Reshaping a minibinder against FliJ

The starting design is a 66-residue minibinder that lays its third helix along a helical face of the flagellar protein FliJ from Buchnera aphidicola. The structures here are computed rather than measured, so every effect on binding is a prediction.

Target sequence: MRNKNVIFSILEKREKFKLINDIVKIKNLYEKKTKDIQQLKILNNYQSEYIKTIQMKKILGIHINQWKNYNNFISVLQKIIIDNKRMINRNQKIIEENLKKWFIRHNKIKYWKNLNIKNSKKILQIKKIKQQICSDNYAQLESIKKGDYFNVKNY

Starting binder: MAELLRELTPVTAEQARQTFSDPGRRRRGERRLARLAAEARRLPEGDYSGLIAIIRLHIELVKAAP

Modelled complex:
């Protein structure tokens, strides 16, 4: 009975340690996601600004070497934006996987905690029964002693 | 990349416009940004904070051009 509580406690503590690691990992993933989304906003704004600026320069006239450089830079912006979107999507999938792991571990902890509670209640119930038996035995002994004292003659 | 960033990192937008008003400095800046753009195409997915600064500088360089 006591060995079961020790085992359940050890298993619960082990899973709680792993649960803390899961939470830290999930928190770090959300922080990265937030940074990547903010980065995407900045990149989209810069792309819009760059396109407007180039259109104005085109009206005023630009050299062919400048046009080539501007087009190359647009390509870089597009690649970075696409890569950033892919990173956000990949990170979201990892978050979802880690949340599933967290949930499974949470349920394992709850299960072993409930088993520990059940066993502790069983131990307490047995202790109460033993205490009642001892009290009954003592009352019976006191009744016997009083009867014996009454009947004993000085001899 | 760090060396190129240092060369193209103005203190303010106004200082960038003043710096890139000179045709020689502007042409050199354009050449270095083209190299960074080529290198950026080969960058793995990651933290683009340094490259974002380069993009901002390039926008200011284009604005300063006649």
């Amino acid at each position: 009975m006591r060995n079961k509580n020790v085992i359940f406690s050890i298993l619960e503590k082990r899973e709680k340690f792993k649960l803390i690691n899961d939470i830290v990992k999930i928190k770090n993933l959300y922080e990265k996601k937030t940074k990547d989304i903010q980065q995407l906003k900045i990149l989209n704004n810069y792309q819009s600004e760059y396109i407007k600026t180039i259109q104005m320069k085109k009206i005023l006239g630009i050299h062919i070497n400048q046009w080539k450089n501007y087009n190359n830079f647009i390509s870089v912006l597009q690649k970075i934006i696409i890569d950033n979107k892919r990173m956000i999507n990949r990170n979201q999938k990892i978050i979802e996987e880690n949340l599933k792991k967290w949930f499974i571990r949470h349920n394992k902890i709850k299960y072993w905690k409930n088993l520990n509670i059940k066993n502790s209640k069983k131990i307490l119930q047995i202790k109460k029964i033993k205490q009642q038996i001892c009290s009954d035995n003592y009352a019976q002994l006191e009744s016997i002693k009083k009867g014996d004292y009454f009947n004993v003659k000085n001899y | 990349m760090a060396e190129l960033l240092r060369e193209l990192t103005p203190v303010t937008a106004e200082q960038a416009r003043q710096t890139f008003s000179d045709p020689g400095r502007r042409r050199r800046g354009e050449r270095r940004l083209a190299r960074l753009a080529a290198e950026a195409r080969r960058l793995p997915e990651g933290d683009y904070s340094g490259l974002i600064a380069i993009i901002r500088l390039h926008i200011e360089l284009v604005k300063a051009a006649p």

The binder's Leu51, Ile52, Ile55 and Ile59 cover a largely hydrophobic strip that includes FliJ's Tyr46, Tyr50, Phe73 and Ile80. Beside it, binder Arg56 and Lys63 pair with target Glu49, while the loop before helix 3 reaches target Asp83 and Arg90. Each design is made from, and compared with, the parent sequence, meaning the best one so far.

From what the model says, V62Q likely diminishes binding. Near the end of helix 3, valine rests against target Thr53, Lys57 and Tyr70. Glutamine is longer and more polar, perhaps a poor match for that niche, but the variant cannot be placed reliably.

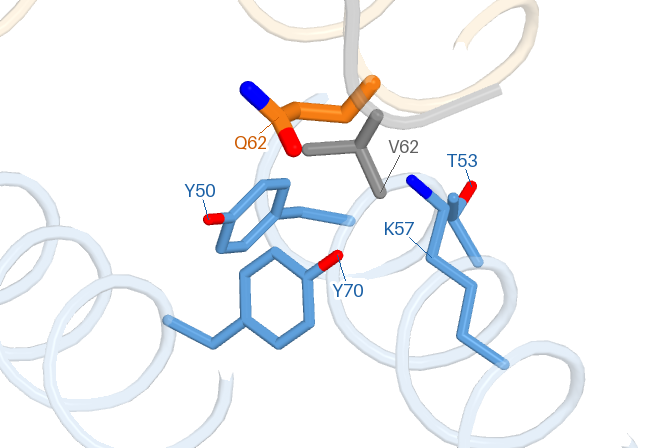
V62Q near target Tyr50, Thr53, Lys57 and Tyr70, with the old side chain gray, the new one orange and target residues blue. Only one of the repeated predictions is pictured each time, with dashes for its possible hydrogen bonds; some don't hold up in repeat predictions, and the text doesn't count them.

L43Y is predicted to leave affinity about the same. This binder loop residue loses its backbone hydrogen bond to target Lys79, and tyrosine finds no lasting partner, suggesting that the bond matters little. The substitution is not kept.

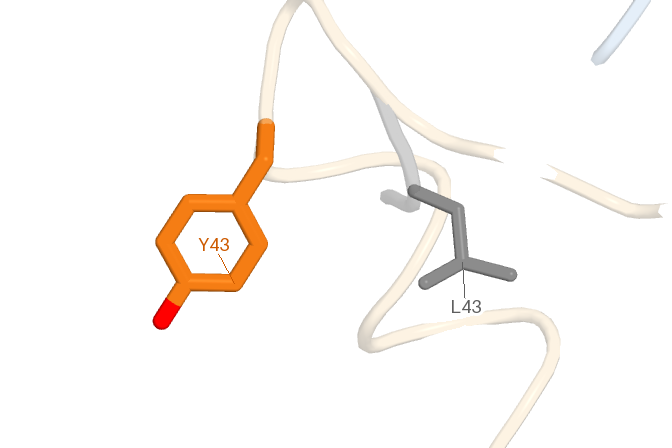
L43Y, with the old binder laid onto the new pose and no target residue close enough to draw.

A16I, Q18L and K63P together likely make a far poorer binder. The two helix 1 positions have no steady hold on FliJ in the parent sequence, whereas Lys63 forms a salt bridge with target Glu49. Proline removes that charge and may distort helix 3, though its share of the loss is unknown.

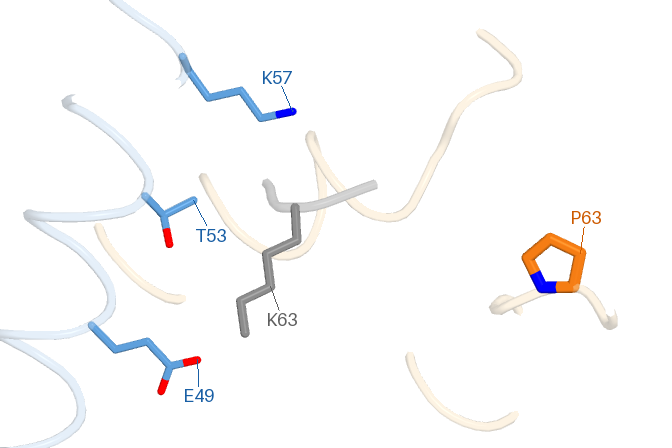
K63P laid onto the earlier pose, beside target Glu49, Thr53 and Lys57.

The I52K variant's predicted grip is looser than before. Isoleucine in helix 3 nestles among target Gln39, Leu43 and Tyr46. No dependable pose emerges with lysine, plausibly because burying a charge there is costly.

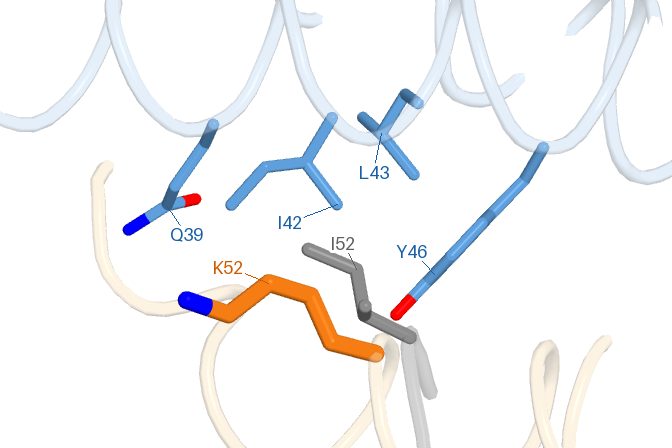
I52K among target Gln39, Ile42, Leu43 and Tyr46.

With V62Y, the binder is expected to bind less avidly. Its placement is uncertain, but as with glutamine, a larger side chain replaces the valine beside target Thr53 and Tyr70. The site seems to prefer something compact and nonpolar.

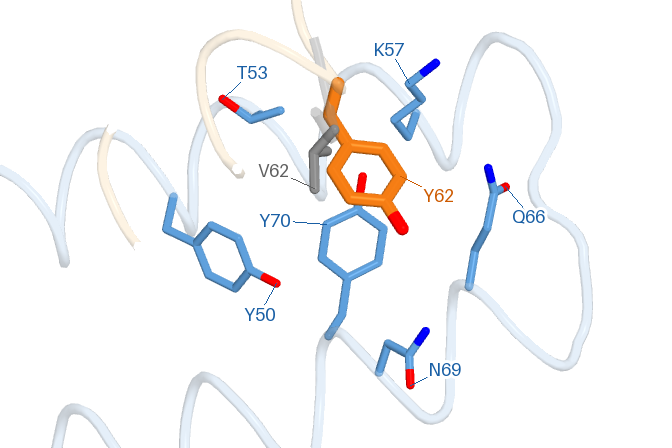
V62Y with target Tyr50, Thr53, Lys57, Gln66, Asn69 and Tyr70.

The modeled interaction benefits greatly from H58Q. Like histidine, glutamine at this helix 3 position hydrogen-bonds to target Tyr50 and lies against both that ring and Phe73. Nearby, binder Val62 gains contact with target Ile54 and loses a backbone hydrogen bond to Lys57. A flexible amide may fit more comfortably than a ring, but the contacts do not explain so large a gain. H58Q joins the parent sequence.

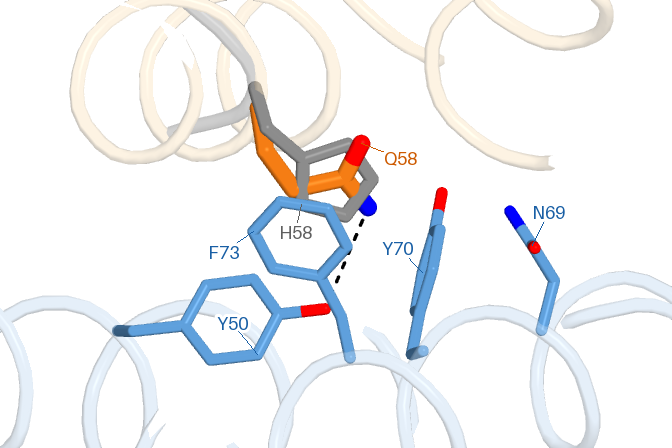
H58Q beside target Tyr50, Asn69, Tyr70 and Phe73.

According to the model, I59Y likely diminishes binding sharply. Isoleucine sits in the middle of the interface, against target Tyr46, Glu49 and Tyr50. Another bulky ring may crowd them, though there is no trustworthy pose to confirm it.

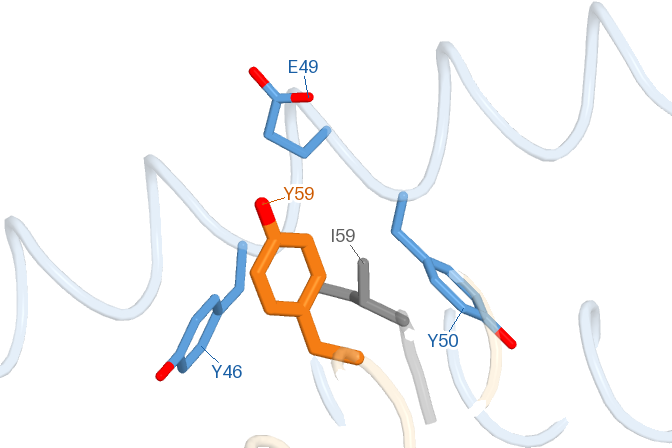
I59Y facing target Tyr46, Glu49 and Tyr50.

E45D is predicted to reduce affinity greatly. The loop glutamate touches target Asp83 and Met87 and forms a salt bridge with Arg90. Aspartate has the same charge but keeps none of these contacts, so the extra carbon's reach probably matters.

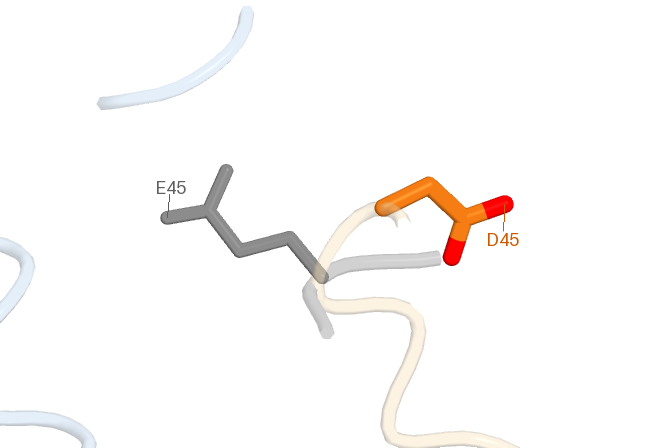
E45D, with the old binder overlaid on the new pose and no target residue within drawing range.

L43G, E45A and K63R give what is likely a much poorer binder. Arginine preserves the salt bridge to target Glu49 and the backbone hydrogen bond to Lys57, while both trimmed loop residues let go of FliJ. That points toward the loop, without singling out a substitution.

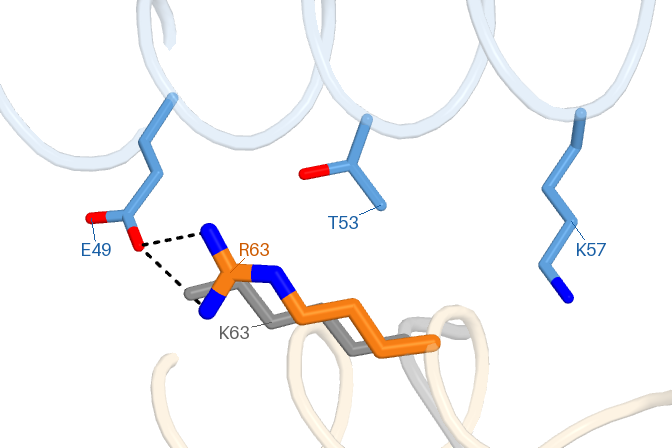
K63R next to target Glu49, Thr53 and Lys57.

The computed grip of the E45L, Y48W and K63L variant is far looser. The leucines cannot replace the salt bridges to target Arg90 and Glu49, and tryptophan lacks the hydroxyl of binder Tyr48, which hydrogen-bonds to target Asp83. With the pose unresolved, any of these could contribute.

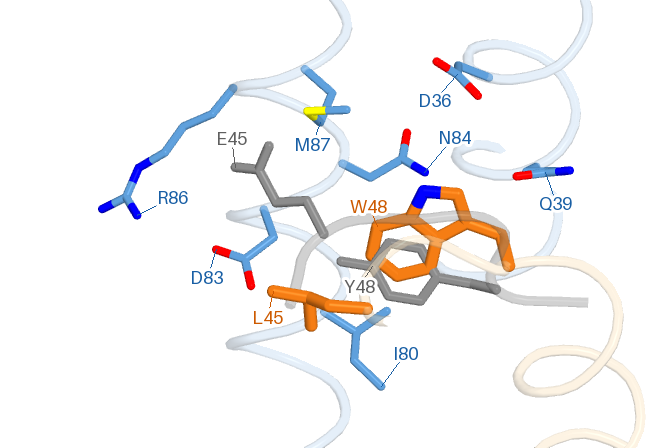
Y48W and E45L near target Gln39, Ile80, Asp83 and Met87.

With E45H, Y48K and L51Y, the binder is expected to bind far less avidly. In the parent sequence, Tyr48 and Leu51 both cover target Ile80. Adding charge and bulk there while removing the loop's glutamate may unsettle this end of the interface, but the new contacts are uncertain.

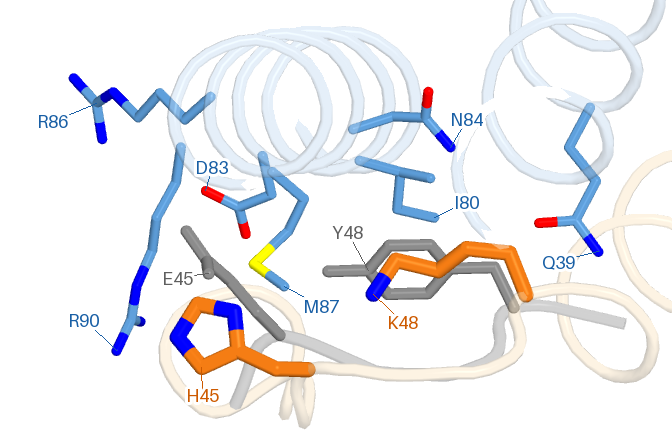
Y48K and E45H near target Ile80, Asp83, Met87 and Arg90.

The predicted interaction suffers badly with D47R. This loop aspartate only grazes target Gln39, and the variant has no reliable pose, so contacts offer little explanation. Reversing the charge might disturb the turn into helix 3.

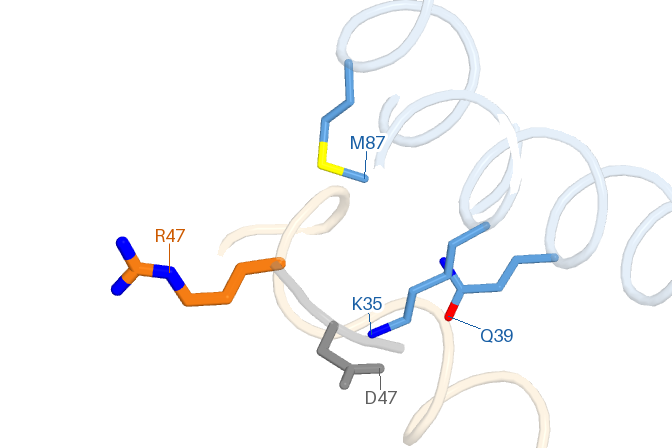
D47R laid onto the earlier pose, near target Lys35, Gln39 and Met87.

The model suggests that E45N diminishes binding. Asparagine makes a backbone hydrogen bond to target Lys32 but gives up the Arg90 salt bridge and the contact with Met87. As with aspartate, a shorter side chain seems unable to do glutamate's job.

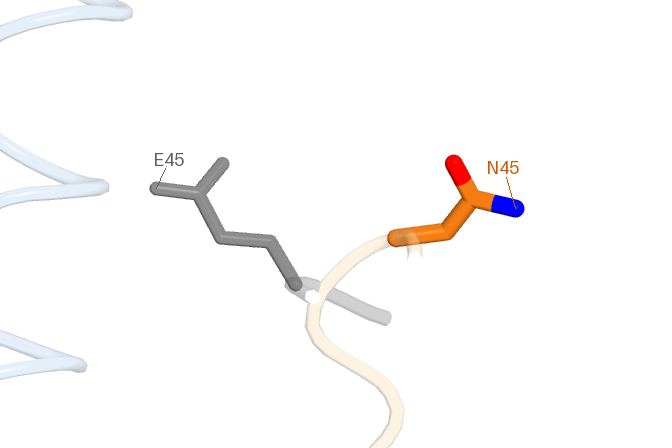
E45N, with the old binder superimposed on the new pose and no target residue near enough to show.

R41Y is predicted to reduce affinity. The helix 2 arginine hydrogen-bonds to the backbone of target Asn72, whereas tyrosine leans on Lys79. Binder Glu45 also loses contact with target Asp83 and Met87, so the new packing may not repay what is lost.

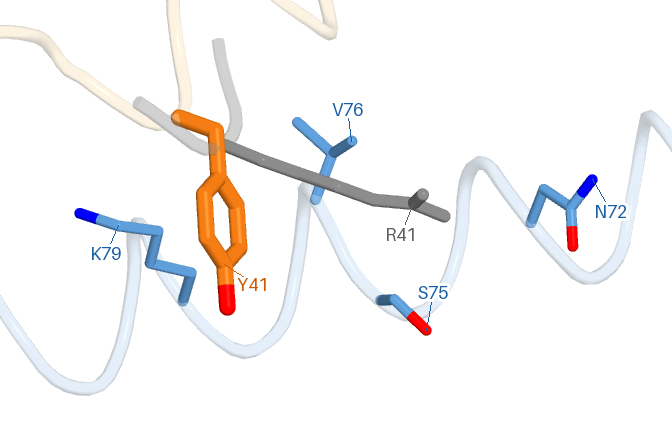
R41Y alongside target Asn72, Ser75, Val76 and Lys79.

L4F, G46D and A65S together are predicted to make a far better binder. In helix 1, Leu4 has no steady partner, but phenylalanine spreads across target Lys79, Ile80 and Asp83. Its neighbors engage too: binder Glu7 pairs with target Lys79, and binder Leu8 meets target Phe73, while helix 2 gives up its contacts with Asn72 and Phe73.

In the loop, Gly46 merely brushes target Met87, whereas aspartate rests against it and forms a salt bridge with Lys32. Binder Ser65 keeps alanine's backbone hydrogen bond to target Lys57. The added packing and charge pairs plausibly explain the gain, though no substitution is tested alone. All three enter the parent sequence.

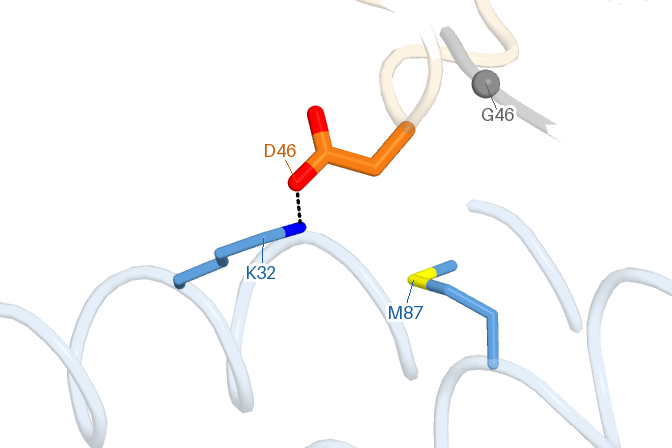
G46D with target Lys32 and Met87.

The modeled grip of the R56H, Q58Y and P66W variant is much looser. Histidine hydrogen-bonds to target Tyr46 but loses the Glu49 salt bridge. Tyrosine adds target Tyr50 and Asn69 to glutamine's contact with Phe73, and the terminal tryptophan settles on target Lys57 and Leu60. Yet the pose shifts and binder Phe4 loses its contacts, which may outweigh these local gains.

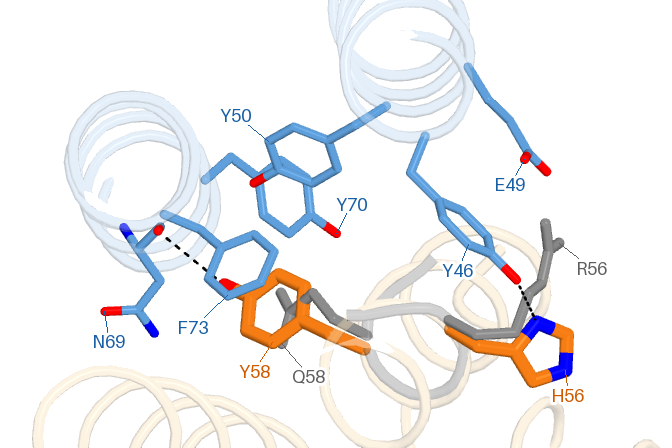
Q58Y and R56H with target Tyr46, Glu49, Tyr50, Asn69 and Phe73.

With F4M, R56K and Q58F, the binder is expected to bind much less avidly. Binder Phe58 touches target Tyr50 and Phe73, but lysine keeps only the contact with target Tyr46, missing Glu49. Methionine finds no steady partner, and binder Glu7 and Leu8 lose contacts as well. Again a large ring at position 58 comes with a lost salt bridge and a looser helix 1, and the causes cannot be separated.

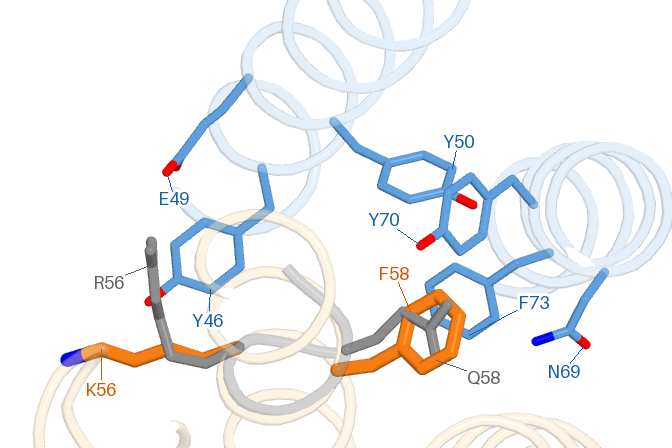
Q58F and R56K with target Tyr46, Glu49, Tyr50, Tyr70 and Phe73.

The best design overall carries L4F, G46D, H58Q and A65S. Its interface is modeled with confidence, and it is predicted to bind far better than the start.

Final binder: MAEFLRELTPVTAEQARQTFSDPGRRRRGERRLARLAAEARRLPEDDYSGLIAIIRLQIELVKASP

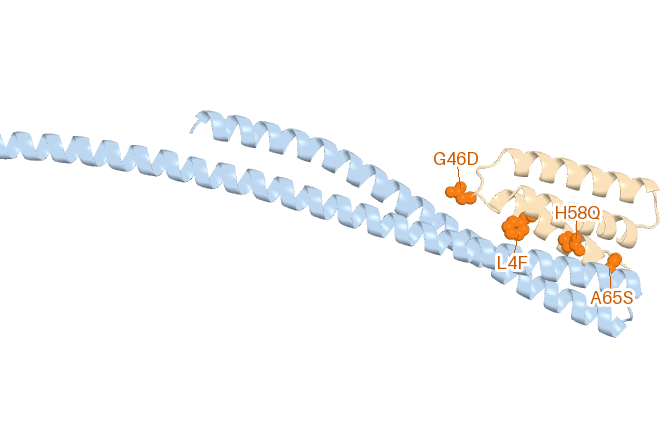
The final complex, with FliJ pale blue, the binder pale orange and side chains that differ from the start as orange spheres.

Against FliJ, the predictions favor aliphatic side chains at binder positions 51, 52, 55, 59 and 62, covering the strip around target Tyr46, Tyr50, Phe73 and Ile80. Glutamine at 58 is the one gain traced to a single substitution. Around this core, the favored design has Tyr48 bonded to target Asp83, Arg56 and Lys63 facing target Glu49, an acid at 46 for target Lys32, and an aromatic at 4, with helix 1 as a second contact surface.

The predictions argue against lysine at binder position 52, larger polar side chains at 59 or 62, tyrosine at 41 and arginine at 47. They also disfavor shortening Glu45, even though it has no steady contact in the final pose. Large aromatics at 58 and proline at 63 deserve caution, although they are tested only alongside other substitutions.